# Fitting a nanobody to a phenylalanine-rich helix

A phenylalanine juts from the middle of a helical stretch of the target, a DUF4351 domain-containing protein from Moorena, with another about one turn before it and a third about two turns after.

Target sequence: MPLISRVEERAMKRALEKGFEQGFQQGLQQAFQEAVVKILQNQFESVSPELVAAINAIEDISVLKQLIDNSLESNSLEEFEQLLAQHHS

Starting nanobody: QVKLEESGGGLVQAGRSLRLSCAASEHLDSIDYMGWFRQAPGKERESVAVIAIGYDITSYADSVKGRFTISRDNAKKTLYLQMNSLKPEDTAVYYCAARNESRGGSASWGQGTQVTVSS

Computed backbone of the complex, before any changes:
Amino acid sequence: MPLISRVEERAMKRALEKGFEQGFQQGLQQAFQEAVVKILQNQFESVSPELVAAINAIEDISVLKQLIDNSLESNSLEEFEQLLAQHHS
Amino acid sequence: QVKLEESGGGLVQAGRSLRLSCAASEHLDSIDYMGWFRQAPGKERESVAVIAIGYDITSYADSVKGRFTISRDNAKKTLYLQMNSLKPEDTAVYYCAARNESRGGSASWGQGTQVTVSS
Repeated sequence: MPLISRVEERAMKRALEKGFEQGFQQGLQQAFQEAVVKILQNQFESVSPELVAAINAIEDISVLKQLIDNSLESNSLEEFEQLLAQHHS
Repeated sequence: QVKLEESGGGLVQAGRSLRLSCAASEHLDSIDYMGWFRQAPGKERESVAVIAIGYDITSYADSVKGRFTISRDNAKKTLYLQMNSLKPEDTAVYYCAARNESRGGSASWGQGTQVTVSS
């Protein structure tokens, strides 16, 4: 019976760790999404709710990192939106 | 592997403050991501606050925004969570975590510290 208890204990630990890993990923996605939006809002007076929603729908952190660079380099929202369209997935 | 040790938990009255510390075994600038997480009895685990170290950007759970602040002291290799205006709903075991960008690698976690907020 101790072996069965050890298997159950490991399964519970893995499930708990998986939940924390998913929460960590979601928190990072939120951090990068908020950063992109904030940069655009600081650079341009009016950022549409539709653009904010599009950025907040992006889950790939590597794409979000590229969008940070794109937001810093863009001279207009139209230019940024064109770059954003290149990252559609 | 980064080793993490939390401290600063305890019993506190609602409305009061606590500061949690997370001592890391290596320099924080060598870590990509860190964060604070919590799990209360009978509730799902949740992310409380995360930081992308190299970008110095943070996010917070909606339930703690405006009350909790993540910060760090690089010289002490320590991440902090300042918890103000504590509520009974904040009662949980709080965990510190660190993660680097290697794919397939799991985060390193501390053992946790209990925070209990009495009304």

That central residue is target Phe24, flanked by Phe20 and Phe32. Numbering is sequential along each chain and follows no antibody scheme. Every structure and outcome here was computed, and none was measured in a laboratory. Each variant was built on, and compared with, the best design so far, called the template.

## 1. Y33F, Y55S, I57P and A97G

Binder Tyr33 lay against target Phe24, Leu28 and Phe32 and hydrogen-bonded to target Lys65. Tyr55 and Ile57 also met target Phe32, while Ala97 touched Phe24.

With these edits, predicted binding appeared greatly diminished. No reliable pose emerged, possibly because so much of the surface covering the target's rings was pared away.

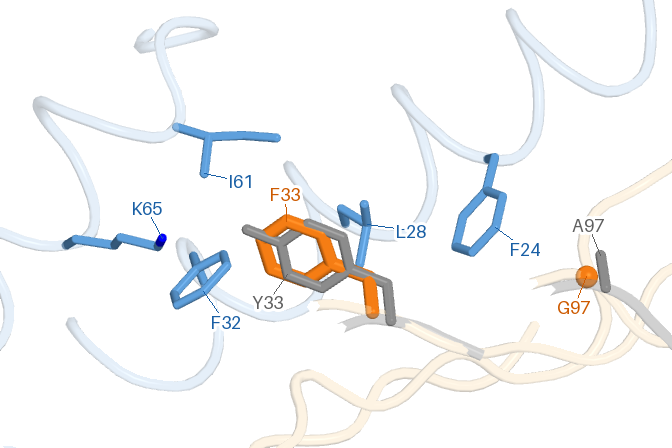
Y33F and A97G near target Phe24, Leu28 and Lys65, with old side chains gray, new ones orange and target residues blue. Dashes in these pictures mark polar contacts in a single prediction; the description keeps to bonds found in a majority of the models.

## 2. V50A, Y55V, R99S and E101S

Binder Val50 covered target Phe24, Gly27 and Leu28, and Tyr55 reached Phe32, Lys65 and Ile68. Arg99 touched target Phe24 and hydrogen-bonded to Gln25, while Glu101 formed a salt bridge with target Lys65.

Given these edits, modelled binding dropped sharply, and the nanobody could not be placed with confidence. Smaller side chains probably sacrificed packing and charge pairing together.

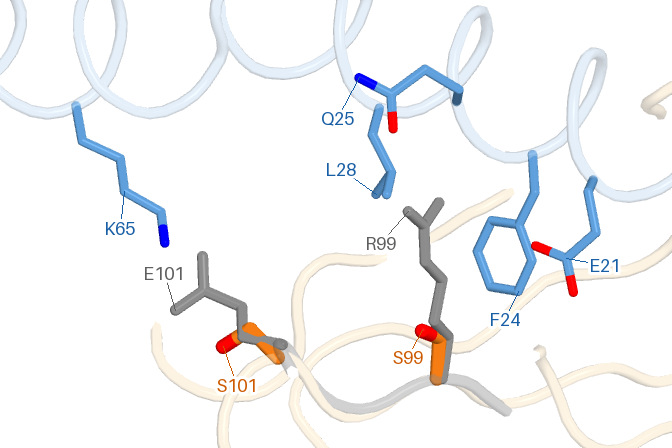
R99S and E101S, overlaid on the earlier pose, near target Phe24, Gln25 and Lys65.

## 3. T58S, R99F and S106T

Binder Arg99 met target Phe24 and Gln25. Thr58 only grazed target Ala31 and Glu34, as Ser106 did Glu21.

The predicted result was a gain, and this variant became the template. Phe99 gave up the hydrogen bond but rested against target Glu21 and Phe24, while Ser58 and Thr106 stayed peripheral. Binder Ala97 gained target Phe20 and Trp109 gained Lys13 and Leu16, although Ala107 lost its packing on Phe24. A ring may suit this aromatic patch better than a charged chain, but no edit was tested alone.

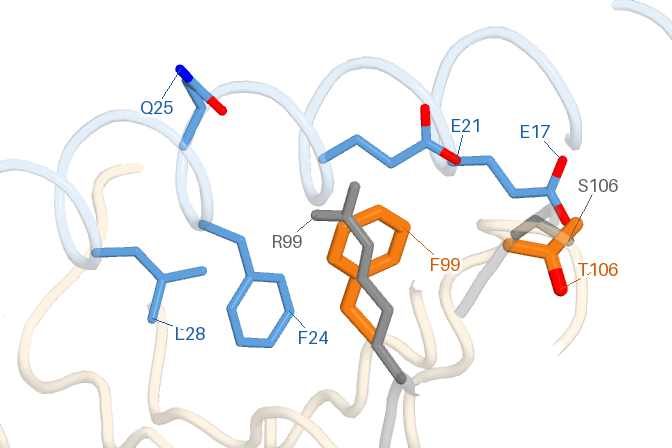
R99F and S106T near target Glu17, Glu21 and Phe24.

## 4. A97L, G105N and T106H

Binder Ala97 sat against target Phe20 and Phe24. Gly105 and Thr106 brushed target Glu21, with Thr106 also skimming Glu17.

In the presence of these edits, computed binding appeared much weaker. Leu97 kept only target Phe20, Asn105 and His106 made no lasting contact, and Phe99 lost Glu21. Leucine may have been too large to nestle between the rings.

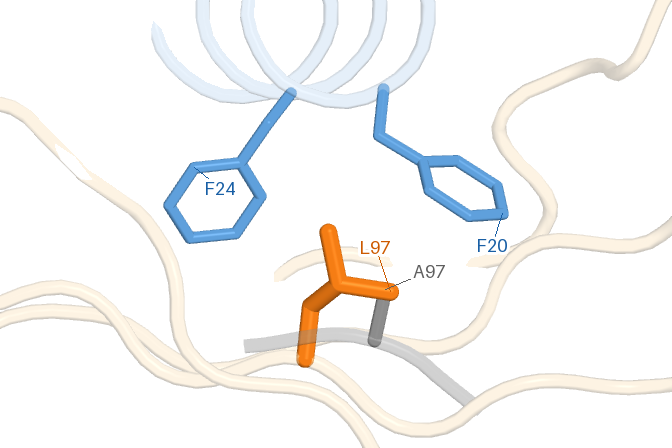
A97L beside target Phe20 and Phe24.

## 5. M34W, I57Y and A98W

Binder Ile57 lay across target Ala31, Phe32 and Ala35, whereas Met34 and Ala98 scarcely reached Phe24.

Expected binding fell steeply, with no dependable pose. Positions 34 and 98 probably face into the nanobody, where tryptophans could disturb the fold.

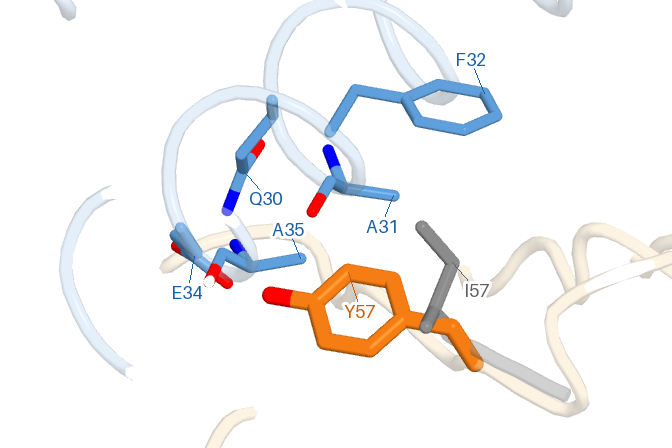
I57Y, overlaid on the earlier pose, near target Ala31, Phe32 and Ala35.

## 6. Y33D, S58T and F99Y

Binder Tyr33 touched target Phe24 and Leu28 and hydrogen-bonded to target Lys65. Ser58 skimmed target Ala31 and Glu34, and Phe99 met Glu21 and Phe24.

The prediction was a large loss relative to the template. Asp33 kept its packing and formed a salt bridge with target Lys65, Tyr99 retained its partners, and Ile57 gained target Ile68. However, binder Ser59 and Tyr60 lost target Gln30, and binder Lys65 lost its salt bridge to target Glu34. The new charge pair apparently could not offset that loosened edge.

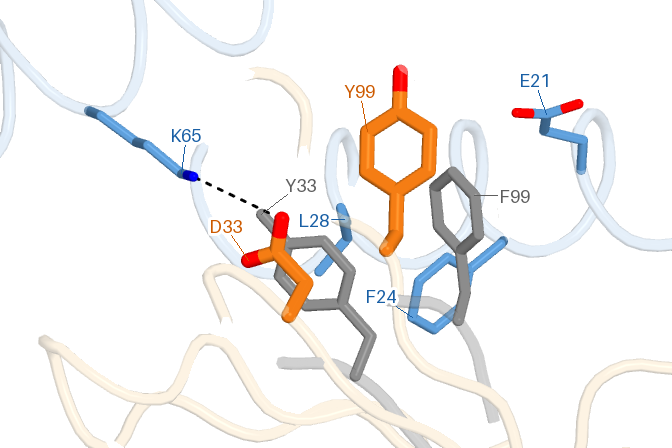
Y33D and F99Y near target Glu21, Phe24, Leu28 and Lys65.

## 7. A52D, Y55W, S58V and A98S

Binder Ala52 and Tyr55 shared target Phe32, and Tyr55 also met target Lys65. Ser58 and Ala98 were marginal contacts.

With these edits, modelled binding appeared severely reduced, and the pose was uncertain. A carboxylate pressed against target Phe32 could have paid dearly for shedding its water.

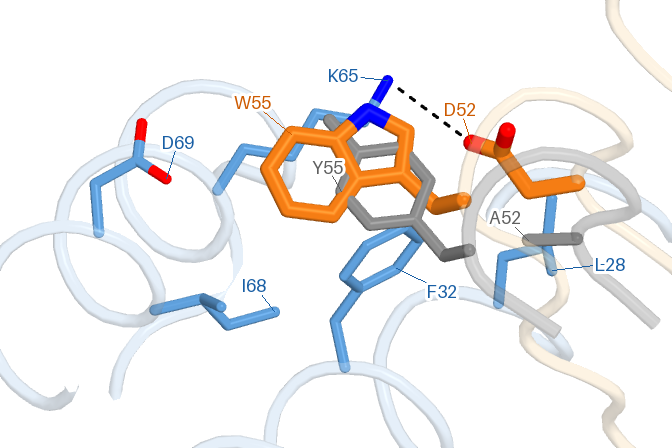
Y55W and A52D near target Leu28, Phe32 and Lys65.

## 8. Y33S, S58L and S59T

Binder Ser59 hydrogen-bonded to the backbone of target Gly27 and touched Gln30 and Ala31. Ser58 lay at the rim, and Tyr33 met target Phe24, Leu28 and Lys65.

Predicted binding dropped heavily, leaving no trustworthy pose. Glycine lets a partner approach a helix closely, so even threonine's extra methyl may have crowded this spot.

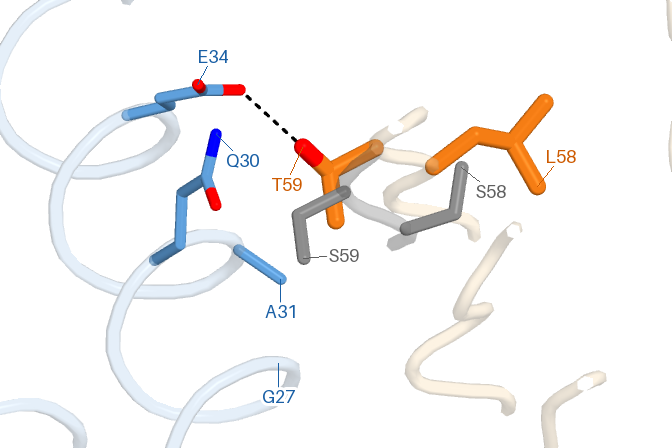
S59T and S58L near target Gly27, Gln30, Ala31 and Glu34.

## 9. G35Q, V50L, Y55E and I57D

Binder Gly35 grazed target Phe24, which Val50 covered along with Gly27 and Leu28. Tyr55 and Ile57 flanked target Phe32.

The computed result was a major loss, without a settled pose. Acids were probably poor partners for the nonpolar patch around target Phe32.

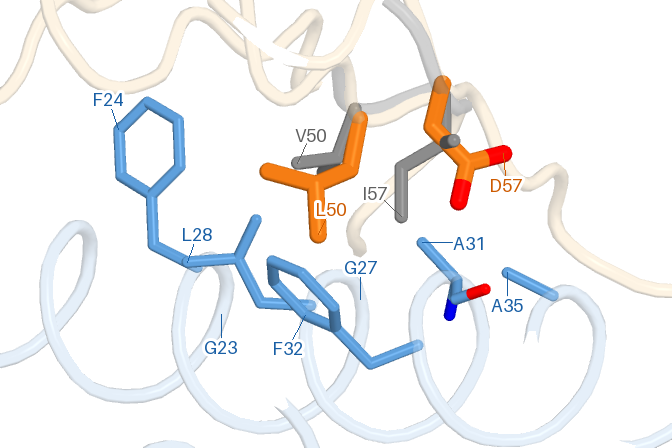
I57D and V50L, overlaid on the earlier pose, near target Phe24, Leu28 and Phe32.

## 10. M34W, I57W and T106Q

Binder Ile57 contacted target Ala31, Phe32 and Ala35. Met34 was just within reach of target Phe24, and Thr106 of Glu17 and Glu21.

Here, predicted binding appeared far weaker, and no clear arrangement was found. As in variant 5, a large ring at 57 accompanied M34W, so either could have caused crowding.

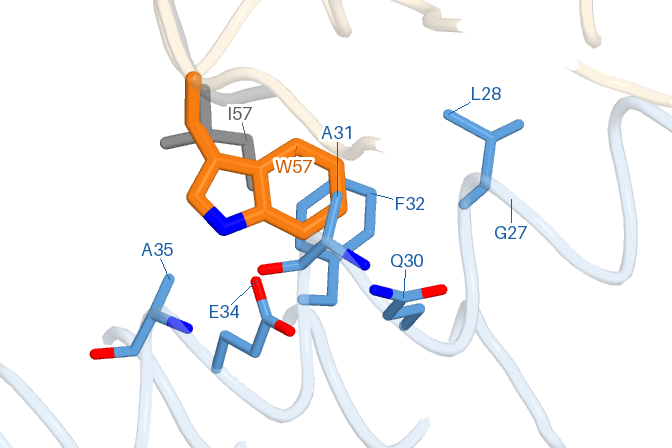
I57W, overlaid on the earlier pose, near target Ala31, Phe32 and Ala35.

## 11. G35N, A52K and G105N

Binder Ala52 rested on target Phe32, while Gly35 and Gly105 lightly touched Phe24 and Glu21, respectively.

Given these edits, modelled binding fell sharply, with no credible pose. Lysine may have been too long for alanine's niche, and its charge could have repelled target Lys65.

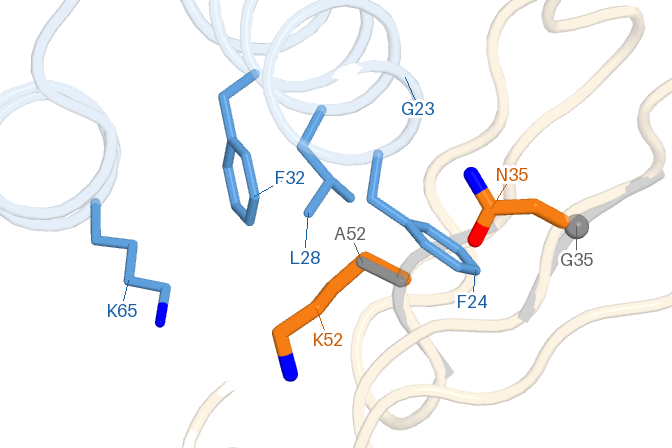
A52K and G35N, overlaid on the earlier pose, near target Phe24, Phe32 and Lys65.

## 12. Y33R, A52G, A97F and G105Q

Binder Tyr33 met target Phe24, Leu28 and Lys65, Ala52 met Phe32, and Ala97 met Phe20 and Phe24. Gly105 brushed target Glu21.

The predicted result was a large loss, and the complex remained unresolved. Phe97 may have collided with the target's rings, while Arg33 would have brought a like charge near target Lys65.

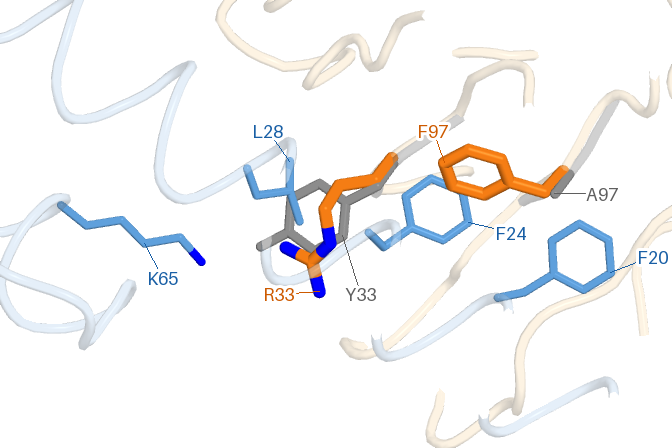
Y33R and A97F, overlaid on the earlier pose, near target Phe20, Phe24 and Lys65.

## 13. Y33N, G35E, I57P and A97L

Binder Tyr33, Ala97 and, faintly, Gly35 surrounded target Phe24. Ile57 covered target Ala31, Phe32 and Ala35.

With these edits, expected binding appeared greatly diminished, and no firm pose was obtained. Glu35 and Leu97 may have filled the space target Phe24 needed, and proline could have distorted CDR2.

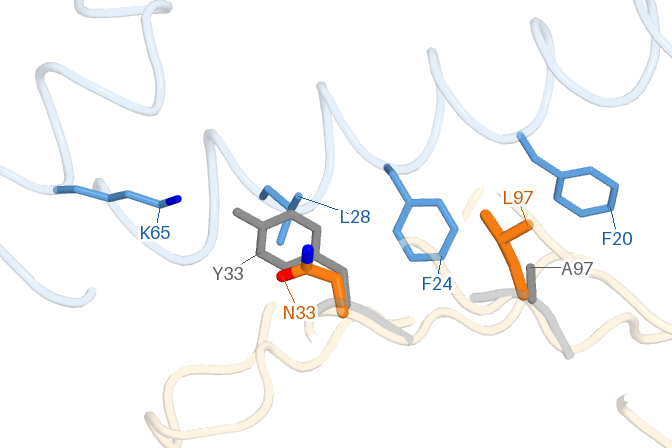
Y33N and A97L, overlaid on the earlier pose, near target Phe20, Phe24 and Leu28.

## 14. Y33N, G35P, S58G and A97Q

Binder Tyr33 and Ala97 pressed on target Phe24, which Gly35 merely grazed. Ser58 skimmed target Ala31 and Glu34.

Computed binding dropped steeply, and the pose shifted. Pro35 now lay against target Phe24, but Asn33 kept only Leu28 and Gln97 hardly reached Phe24. Binder Phe37 lost target Gly23 and Val50 lost Gly27, while Ser59 traded packing on Gln30 for Gly27. Added bulk at 35 and 97 may have displaced the helix.

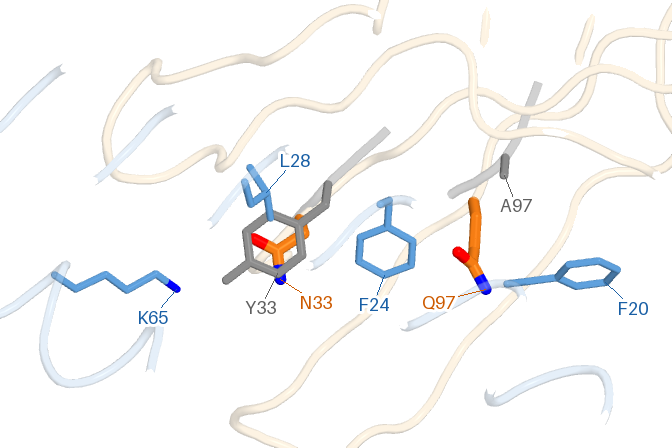
Y33N and A97Q near target Phe20, Phe24 and Leu28.

## 15. G35L, F99L and A107V

Binder Phe99 lay against target Glu21 and Phe24. Gly35 bordered target Phe24, and Ala107 bordered Glu17, Phe20 and Glu21.

The modelled result fell far short of the template, with no convincing pose. Every replacement was hydrophobic, suggesting that shape mattered as well as greasiness.

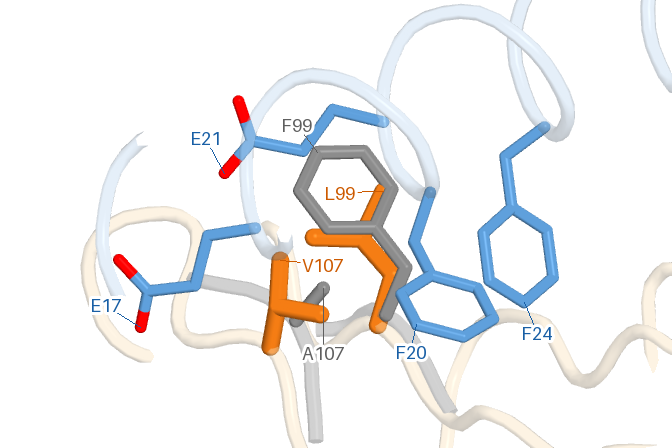
A107V and F99L, overlaid on the earlier pose, near target Phe20, Glu21 and Phe24.

## 16. Y33N, Y55F, I57V and G105R

Binder Tyr33 touched target Phe24 and Leu28 and hydrogen-bonded to target Lys65, which Tyr55 contacted along with Phe32. Ile57 covered target Ala31, Phe32 and Ala35, and Gly105 grazed Glu21.

In the presence of these edits, predicted binding appeared enhanced, and this variant became the template. Phe55 and Val57 kept their partners, Asn33 kept the packing without the hydrogen bond, and Arg105 brushed target Glu21 and Gln25. The contacts do not explain the gain. They do suggest that Y33N was tolerable, and that its companions hurt variants 13 and 14.

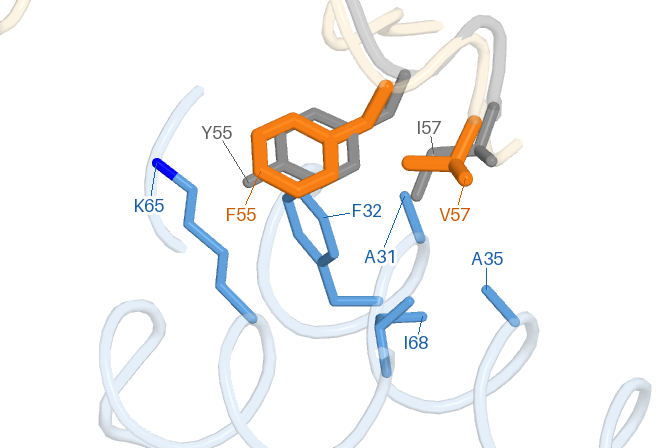
I57V and Y55F near target Ala31, Phe32, Ala35 and Lys65.

## 17. A52E, F55W, S59L and T106H

Binder Ala52 and Phe55 met target Phe32, Ser59 hydrogen-bonded to the Gly27 backbone, and Thr106 skimmed Glu17.

Modelled binding dropped sharply, and the placement was unreliable. Leu59 could not supply serine's hydrogen bond, and Glu52 probably brought an unwelcome charge to target Phe32.

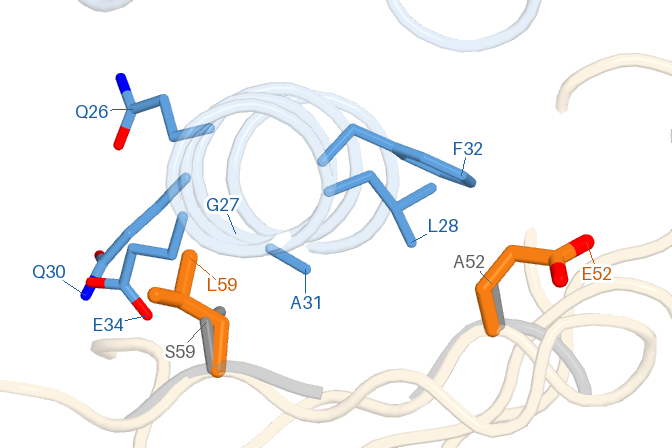
S59L and A52E, overlaid on the earlier pose, near target Gly27, Gln30 and Phe32.

## 18. V50F, S58G and E101L

Binder Val50 covered target Phe24, Gly27 and Leu28, and Glu101 paired with target Lys65. Ser58 remained at the rim.

The predicted result was a large loss, with no well-defined pose. Phe50 may have held the helix away, and leucine could not replace the salt bridge.

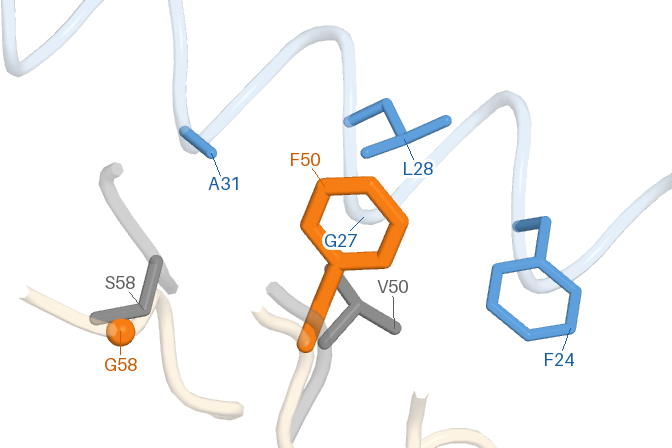
V50F and S58G, overlaid on the earlier pose, near target Phe24, Gly27, Leu28 and Ala31.

## What this target wants

The best design was variant 16, carrying Y33N, Y55F, I57V, T58S, R99F, G105R and S106T. Its interface was confidently modelled, and its predicted binding was far better than the starting nanobody's.

Final sequence: QVKLEESGGGLVQAGRSLRLSCAASEHLDSIDNMGWFRQAPGKERESVAVIAIGFDVSSYADSVKGRFTISRDNAKKTLYLQMNSLKPEDTAVYYCAAFNESRGRTASWGQGTQVTVSS

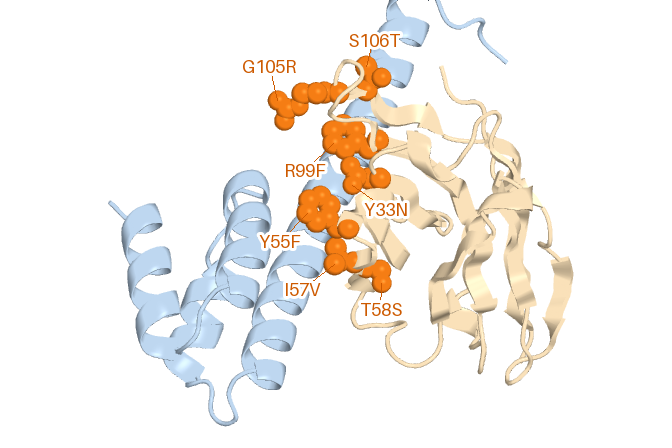
The final complex, with the target pale blue, the binder pale orange and side chains that differ from the start as orange spheres.

The predictions favored a close, largely nonpolar cradle for the target's phenylalanines. Binder Asn33, Phe37, Val50, Ala97 and Phe99 enclosed target Phe24, while Phe37, Arg45, Tyr95, Ala97 and Trp109 met Phe20. Around target Phe32, the favored set was a small Ala52, an aromatic Phe55 and a compact, branched Val57.

Polar contacts secured the edges. Binder Ser59 hydrogen-bonded to the backbone of target Gly27, Arg45 to that of Leu16, and the Tyr60 backbone to Gln30. Binder Lys65 paired with target Glu34, and binder Glu101 with target Lys65.

Because edits always came in groups, the lessons for single positions remain inferences. The predictions favored keeping Gly35, Val50, Ala52, Ser59, Ala97 and Glu101, and avoiding extra bulk beneath the helix, charges at 33, 52, 55 or 57, and large rings at 34 or 57.